Engineer: The target is protein-N(pi)-phosphohistidine--D-fructose phosphotransferase from Gammaproteobacteria. Its site spans helices and neighbouring loops, and the binder is a 75-residue minibinder.

Target sequence: MIKLHISAVTACISGVAHTYMAATQLEKIAPSRNWQIKVETQGALGIENELQPDDIAQSDVVLLIHNTAIKMPERFEKCRCIEMDISQFLLNNNKLCQAVEKIMLRPQGTRVVLD

Starting binder: NPQGLATMRDLVKFITRKAERIIERYESGESSADELVRDLRRLIRFAKQAYKENMAFHEKHGIDPFPDGEEDLLQ

Folding the sequences together gives this model.
Amino acid sequence: MIKLHISAVTACISGVAHTYMAATQLEKIAPSRNWQIKVETQGALGIENELQPDDIAQSDVVLLIHNTAIKMPERFEKCRCIEMDISQFLLNNNKLCQAVEKIMLRPQGTRVVLD
Amino acid sequence: NPQGLATMRDLVKFITRKAERIIERYESGESSADELVRDLRRLIRFAKQAYKENMAFHEKHGIDPFPDGEEDLLQ
């Protein structure tokens, strides 16, 4: 597996458990897939681990795992973006992982919405 | 394992890490005693709510919240 630089944002309506559990799950699956990942959380504790312009510029793929509007979505306008419902991701991440492999065959700016 | 499903152990680790950071900021002089108390109170409220939401999610979807008998971590 080639190394991928991945940025992610998690956000849920309550901003509590799902936001942070999704971030944890992304960090748990990343090593076995050779992902270098940085996850920004937008939840009850405020915006944490905020993605900087350099993080975004270096990203091969951006993952938007949410069920509420994320803040500053314009940052990702020119990126390969995969969007997925946060509850669906927490139940089964296989679709997301497969989508990452597929989107690498597409140009920057490609957007995929799962489910 | 490649599933990577989040568990109640993961919630405990997350809360523990946040608490450690709050204490570190105070001990390093980055925060005041008032900020320490404020941040810990916010973390306690967060932890109670996150526990309820995470348990409800696991129950709704038939997921074992304490795989491998990890329930002891919360006693």
């Amino acid at each position: 597996m080639i190394k991928l630089h991945i940025s992610a944002v998690t956000a849920c309506i309550s901003g509590v458990a799902h936001t942070y559990m999704a971030a944890t799950q992304l960090e748990k699956i990343a090593p076995s897939r050779n992902w270098q990942i940085k996850v920004e959380t937008q939840g009850a504790l405020g915006i944490e681990n905020e993605l900087q312009p350099d993080d975004i510029a270096q990203s091969d793929v951006v993952l938007l795992i949410h069920n509420t509007a994320i803040k500053m979505p314009e940052r990702f306008e020119k990126c390969r973006c995969i969007e997925m419902d946060i509850s669906q991701f927490l139940l089964n991440n296989n679709k997301l992982c497969q989508a990452v492999e597929k989107i690498m065959l597409r140009p920057q700016g490609t957007r995929v919405v799962l489910d | 394992n490649p599933q990577g499903l989040a568990t109640m152990r993961d919630l405990v680790k997350f809360i523990t890490r946040k608490a450690e950071r709050i204490i570190e900021r105070y001990e390093s002089g980055e925060s005041s005693a008032d900020e320490l108390v404020r941040d810990l109170r916010r973390l306690i409220r967060f932890a109670k709510q996150a526990y309820k939401e995470n348990m409800a999610f696991h129950e709704k979807h038939g997921i074992d919240p304490f795989p491998d008998g990890e329930e002891d971590l919360l006693q």

Analyst: All structures and binding outcomes here are computed, not measured. Each round is compared with the parent, the best design so far.

Engineer: What does G4Q do to complex formation?

Analyst: Complex formation is predicted to be disfavoured. The binder's G4 sits in a loop, grazing target Q25, K28 and I29, and the variant has no reliable placement. Glutamine may crowd this spot or restrict a backbone shape that glycine allows. The parent stays.

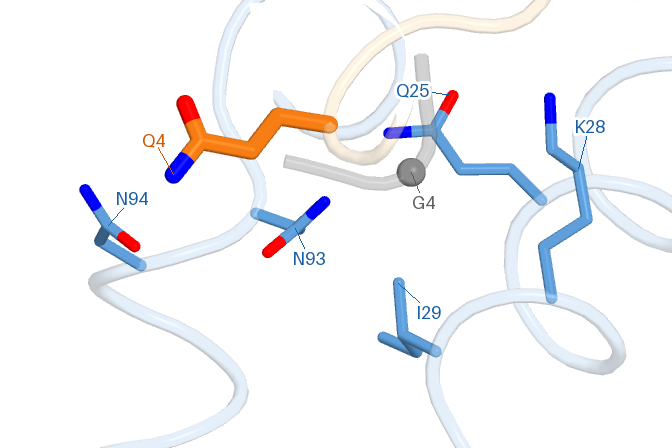
G4Q is laid onto the parent's pose near target Q25, K28 and I29, with the old side chain gray, the new one orange and target residues blue. Dashes in these pictures mark polar contacts in a single prediction; some don't hold up in repeat predictions, and the text doesn't count them.

Engineer: True or false: D10N would impair recognition of the target.

Analyst: True, recognition is predicted to suffer. D10, in the binder's first helix, rests against target T24 and K28 and forms a salt bridge with that lysine. Asparagine has a similar size but no charge, and the variant's pose is uncertain. The charge probably matters, and D10 remains.

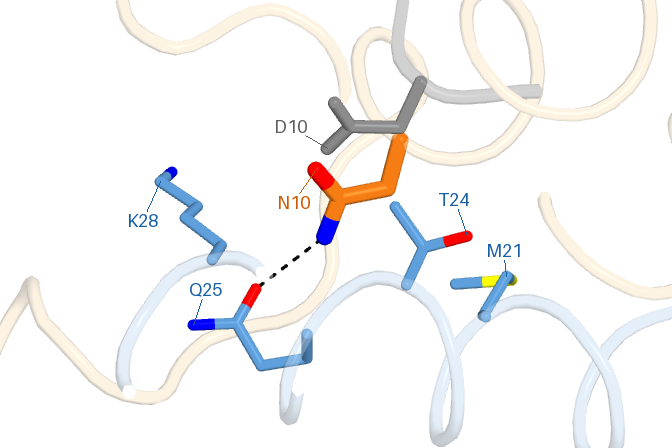
D10N is shown with target M21, T24, Q25 and K28.

Engineer: Does A6P+Q49F outperform the parent at binding?

Analyst: No, it is predicted to underperform. In the parent, loop residue A6 meets target M21, while Q49 in the second helix meets target V16. No dependable complex emerges for the variant. Proline could distort the loop, or phenylalanine could be too bulky, but their effects cannot be separated. Neither is kept.

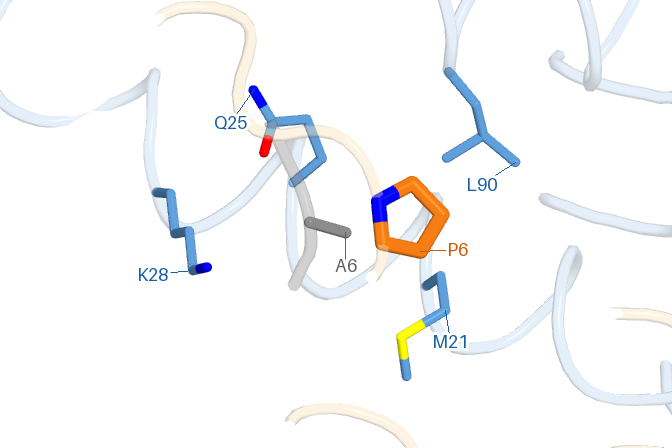
A6P is shown with target M21, Q25, K28 and L90.

Engineer: Judge A6F+A50V: does binding drop?

Analyst: Yes, predicted binding drops. The binder's A6 lies against target M21, and A50, in the second helix, against target A17. With both enlarged, the binder cannot be placed confidently. Crowding is plausible, as is valine's poorer fit to a helix, but neither change can be blamed alone. Both are dropped.

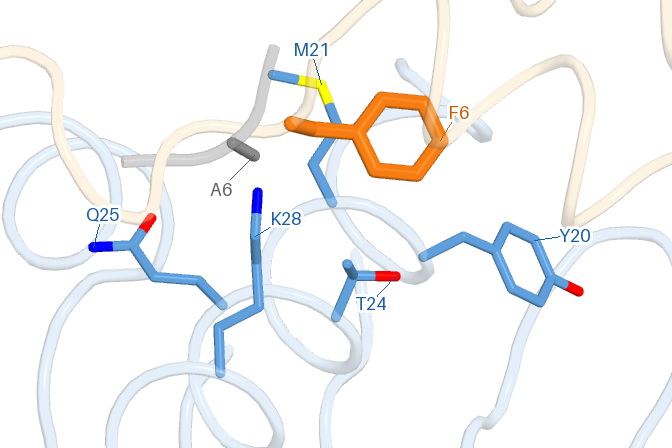
A6F appears beside target Y20, M21, T24, Q25 and K28.

Engineer: Could E53F give the binder a tighter hold?

Analyst: No, a looser hold is expected. E53, in the binder's second helix, touches target V16 and hydrogen bonds to target S14 and the backbone of A17. Phenylalanine's ring cannot make those bonds, which may explain why the variant lacks a trustworthy pose. The parent stands.

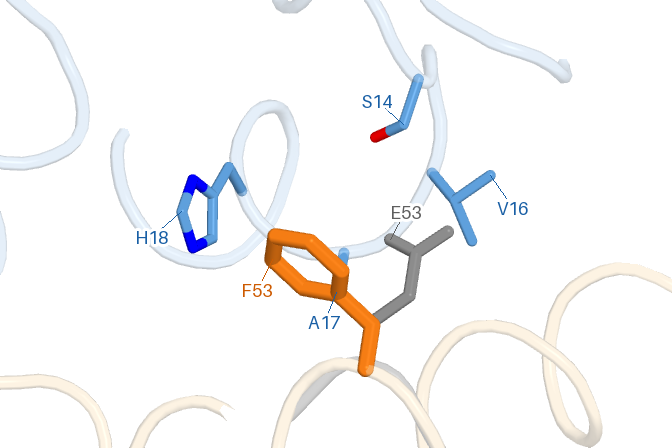
E53F is shown with target S14, V16, A17 and H18.

Engineer: How does E53W affect complex formation?

Analyst: It is predicted to be disfavoured, and the bound arrangement is again unclear. Tryptophan can donate a hydrogen bond but cannot replace glutamate as an acceptor. Both aromatic changes suggest that the spot by target S14 and A17 prefers a polar acceptor to a large ring. E53 stays.

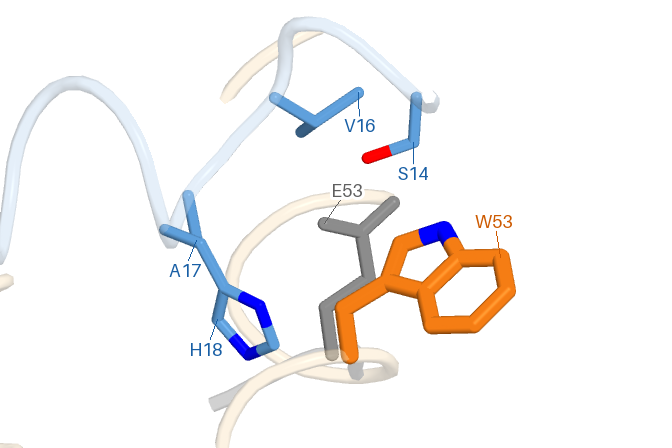
E53W appears beside target S14, V16, A17 and H18.

Engineer: True or false: F14I would impair recognition.

Analyst: False, predicted recognition stays steady. F14, in the binder's first helix, contacts target Y20 and L45, whereas isoleucine reaches only Y20. Meanwhile, binder K18 settles against target Y20 and L45, and binder L5 against target L91. These gains may offset the loss of the ring. The change is not adopted.

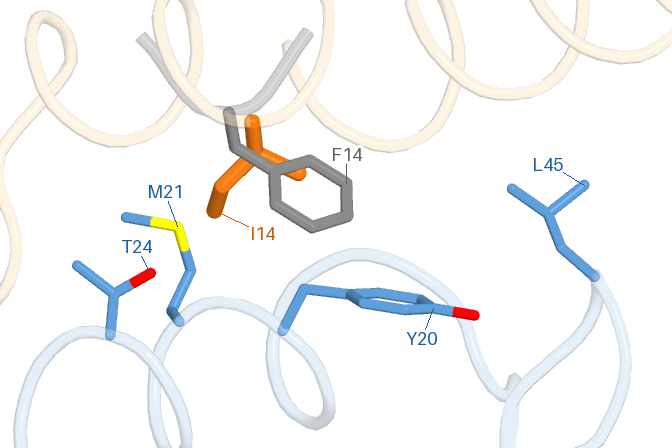
F14I is shown with target Y20, M21, T24 and L45.

Engineer: Does A50M bind better than the parent?

Analyst: No, they are predicted to perform alike. The binder's alanine contacts target A17, and methionine extends to V16 and Y20 as well. There appears to be room for a longer hydrophobic side chain, though the cost of ordering a flexible one may cancel the gain. The parent is unchanged.

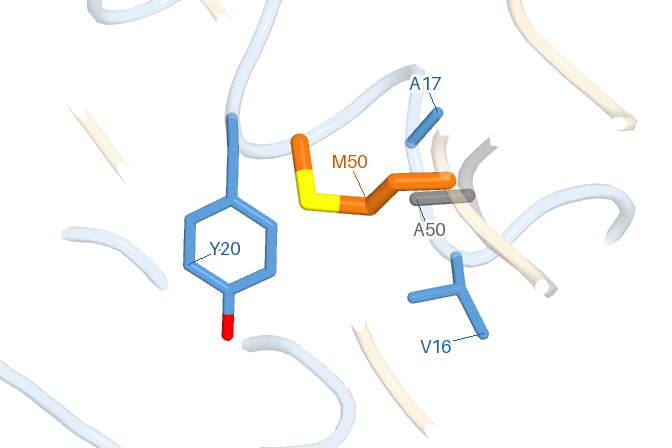
A50M is shown with target V16, A17 and Y20.

Engineer: Judge F14M: does binding drop?

Analyst: No, predicted binding climbs, and this becomes the parent. Methionine keeps the contact with target Y20 and gives up L45. Binder K18 gains contact with both, and binder L5 meets target Q25. An unbranched, flexible chain may fit Y20 better, but isoleucine produces much the same rearrangement without a benefit, so the contacts do not fully explain this.

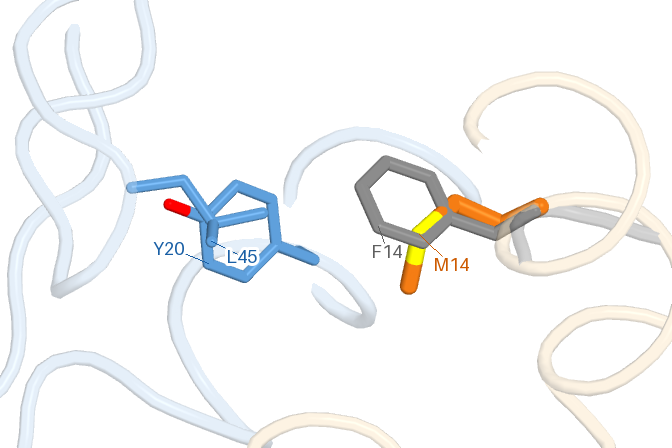
F14M appears beside target Y20 and L45.

Engineer: Could Q3N tighten the hold?

Analyst: No, the modelled hold stays similar. The binder's loop residue Q3 only brushes target N93, while N3 makes a backbone hydrogen bond to it. Elsewhere, binder E53 loses its bond to the backbone of target A17, so gain and loss may balance. Q3 is retained.

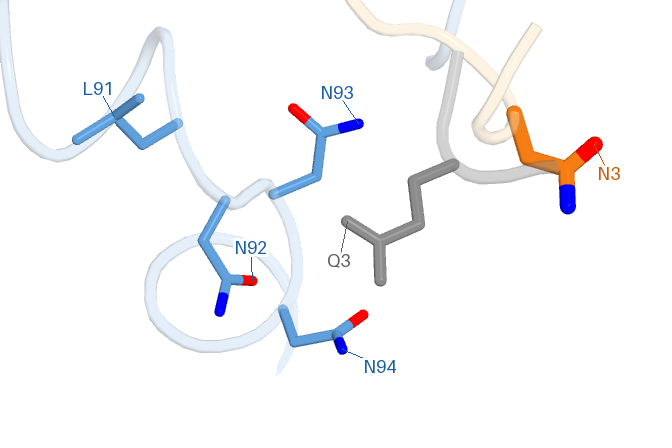
Q3N is shown with target L91, N92, N93 and N94.

Engineer: What does D34A do to complex formation?

Analyst: It is predicted to leave it unaffected. This position in the binder's second helix makes no lasting target contact as either aspartate or alanine, so its charge probably matters little to the interface. The parent stays.

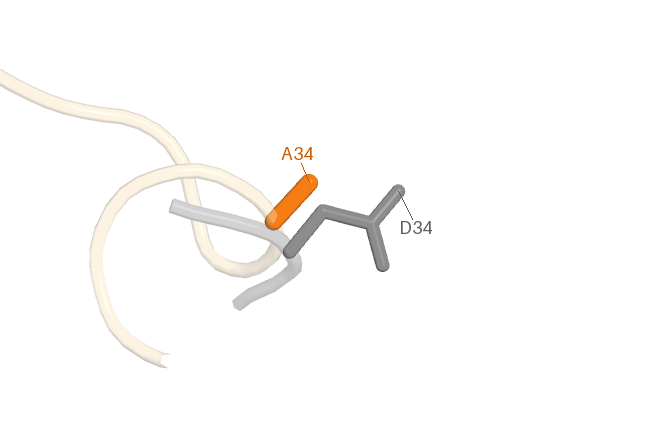
D34A is shown with no target residue close enough to draw.

Engineer: True or false: L5R+N54F would impair recognition.

Analyst: False, recognition is predicted to improve, and both changes carry forward. In the binder's loop, R5 keeps leucine's backbone hydrogen bond to target K28. It gives up contact with target Q25, but lies along L91 and hydrogen bonds to the backbones of L90 and L91. Arginine suits this role, with a long stem for packing and a tip that donates hydrogen bonds. In the second helix, F54 contacts target M21 as asparagine does, perhaps offering a better hydrophobic match.

Binder Q3 also gains contact with target N92 and hydrogen bonds to Q25 and the N93 backbone. In exchange, binder A6 loses its backbone bond to target Q25, and binder L11 and F57 lose contact with target M21 and S87, respectively. This round cannot credit either change alone.

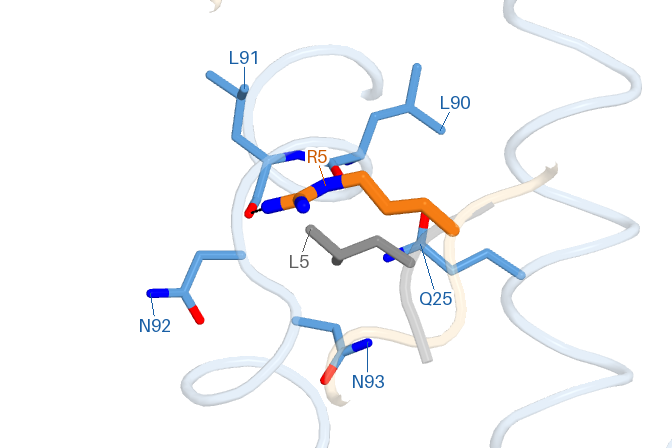
L5R is shown with target Q25, L90, L91, N92 and N93.

Engineer: Does D10A outperform this parent?

Analyst: No, it is predicted to bind far worse, with no convincing placement. Alanine cannot form the salt bridge to target K28 and offers less surface to T24 and K28. Together with D10N, this suggests that the binder relies on a negative charge here. D10 stays.

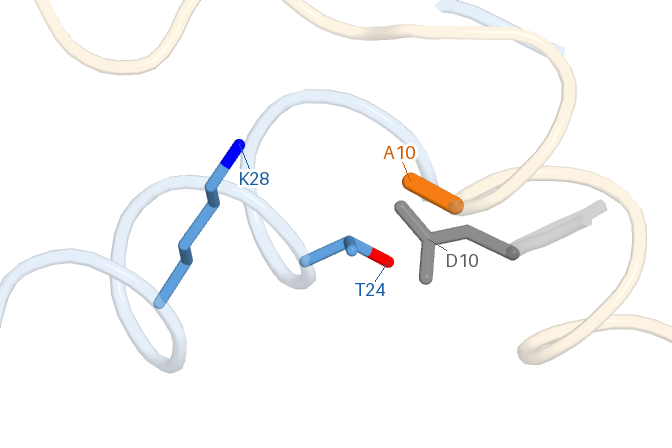
D10A appears beside target T24 and K28.

Engineer: Judge K60E: does binding drop?

Analyst: No, it is expected to hold steady. Neither lysine nor glutamate at this position in the binder's second helix engages the target consistently, which probably explains why reversing the charge is tolerated. The change is not kept.

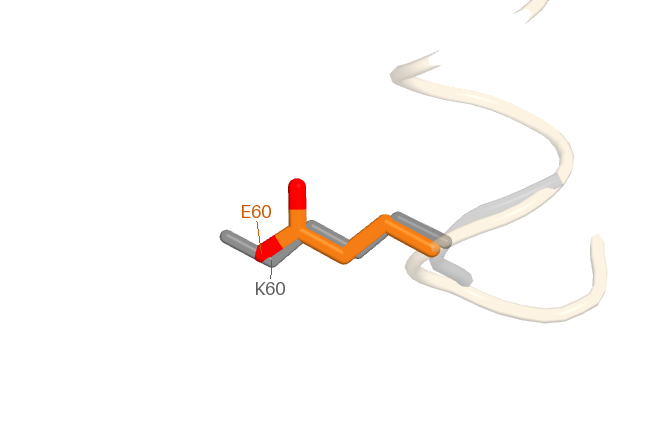
K60E is shown with no target residue close enough to draw.

Engineer: Could I63L give a tighter hold?

Analyst: No, the predicted hold is similar. I63, in a binder loop, skims target L91, and leucine makes no persistent contact. Losing so marginal a touch seems to cost little. The parent keeps I63.

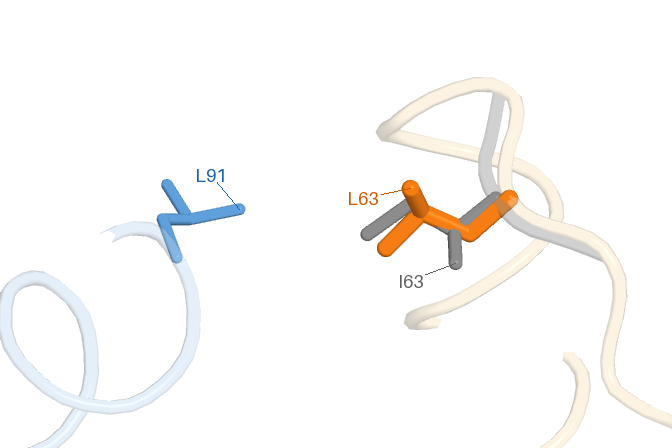
I63L is shown with target L91.

Engineer: How does A50Y affect complex formation?

Analyst: Complex formation is predicted to be favoured, and the variant becomes the parent. Before the change, binder A50 only grazes target V16 and A17. Tyrosine rests against both and reaches Y20 and M21 too. Its broad, rigid ring may fill this hydrophobic patch better than the methionine of A50M, which misses M21, although that round has a different parent.

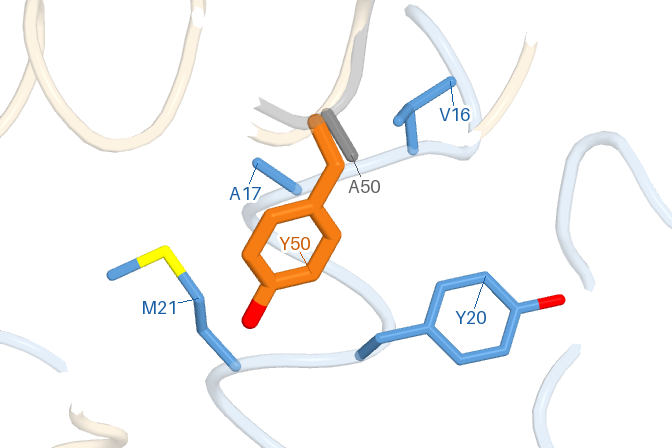
A50Y appears beside target V16, A17, Y20 and M21.

Engineer: True or false: E53K+I63R would impair recognition.

Analyst: True, predicted recognition is severely impaired, and no reliable pose remains. In the parent, E53 hydrogen bonds to target S14 and the A17 backbone, while I63 brushes target L91. Lysine's charged tip cannot accept hydrogen bonds, an explanation consistent with E53F and E53W, but the arginine may contribute too. Neither is kept.

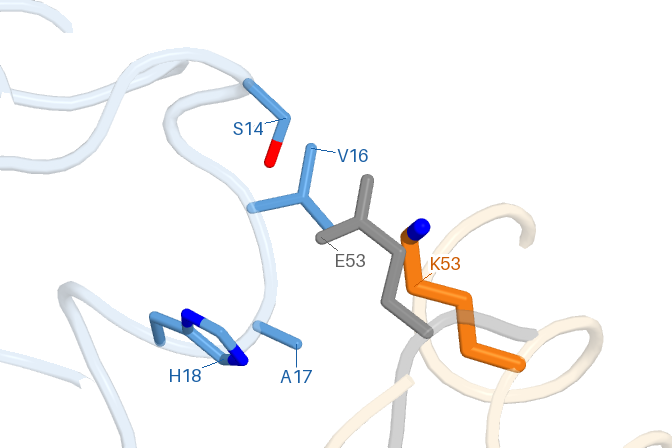
E53K is shown with target S14, V16, A17 and H18.

Engineer: Which design is best overall?

Analyst: The one carrying L5R+F14M+A50Y+N54F. It is predicted to bind far better than the start, and its interface is modelled with confidence.

Final binder: NPQGRATMRDLVKMITRKAERIIERYESGESSADELVRDLRRLIRFAKQYYKEFMAFHEKHGIDPFPDGEEDLLQ

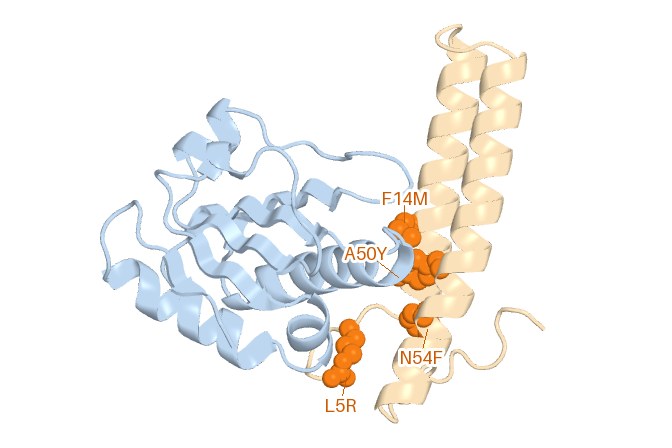
The final complex shows the target in pale blue and the binder in pale orange, with side chains that differ from the start as orange spheres.

Engineer: What does this target want from a binder?

Analyst: The predictions favour a hydrophobic centre flanked by specific polar contacts. Binder F46, Y50, F54 and F57 form an aromatic face over target V16, A17, H18, Y20 and M21, extending to L45, L90 and L91. Of these, only Y50 has support from a single change. Beside target Y20, methionine is preferred to phenylalanine or isoleucine at binder position 14.

Around that centre, they favour acidic side chains at binder D10, facing target K28, and binder E53, facing target S14 and the A17 backbone. Binder R5, favoured together with F54, bonds to the target backbone at L90 and L91. Binder Q3, K18 and R42 add modelled polar links to target N93, E48 and A44, respectively.

The predictions argue against removing the charge of binder D10, putting aromatic rings in place of E53, or replacing G4 with glutamine. A6P+Q49F, A6F+A50V and E53K+I63R are disfavoured as pairs, while single changes at binder positions 34, 60 and 63, with little or no target contact, bring no predicted gain.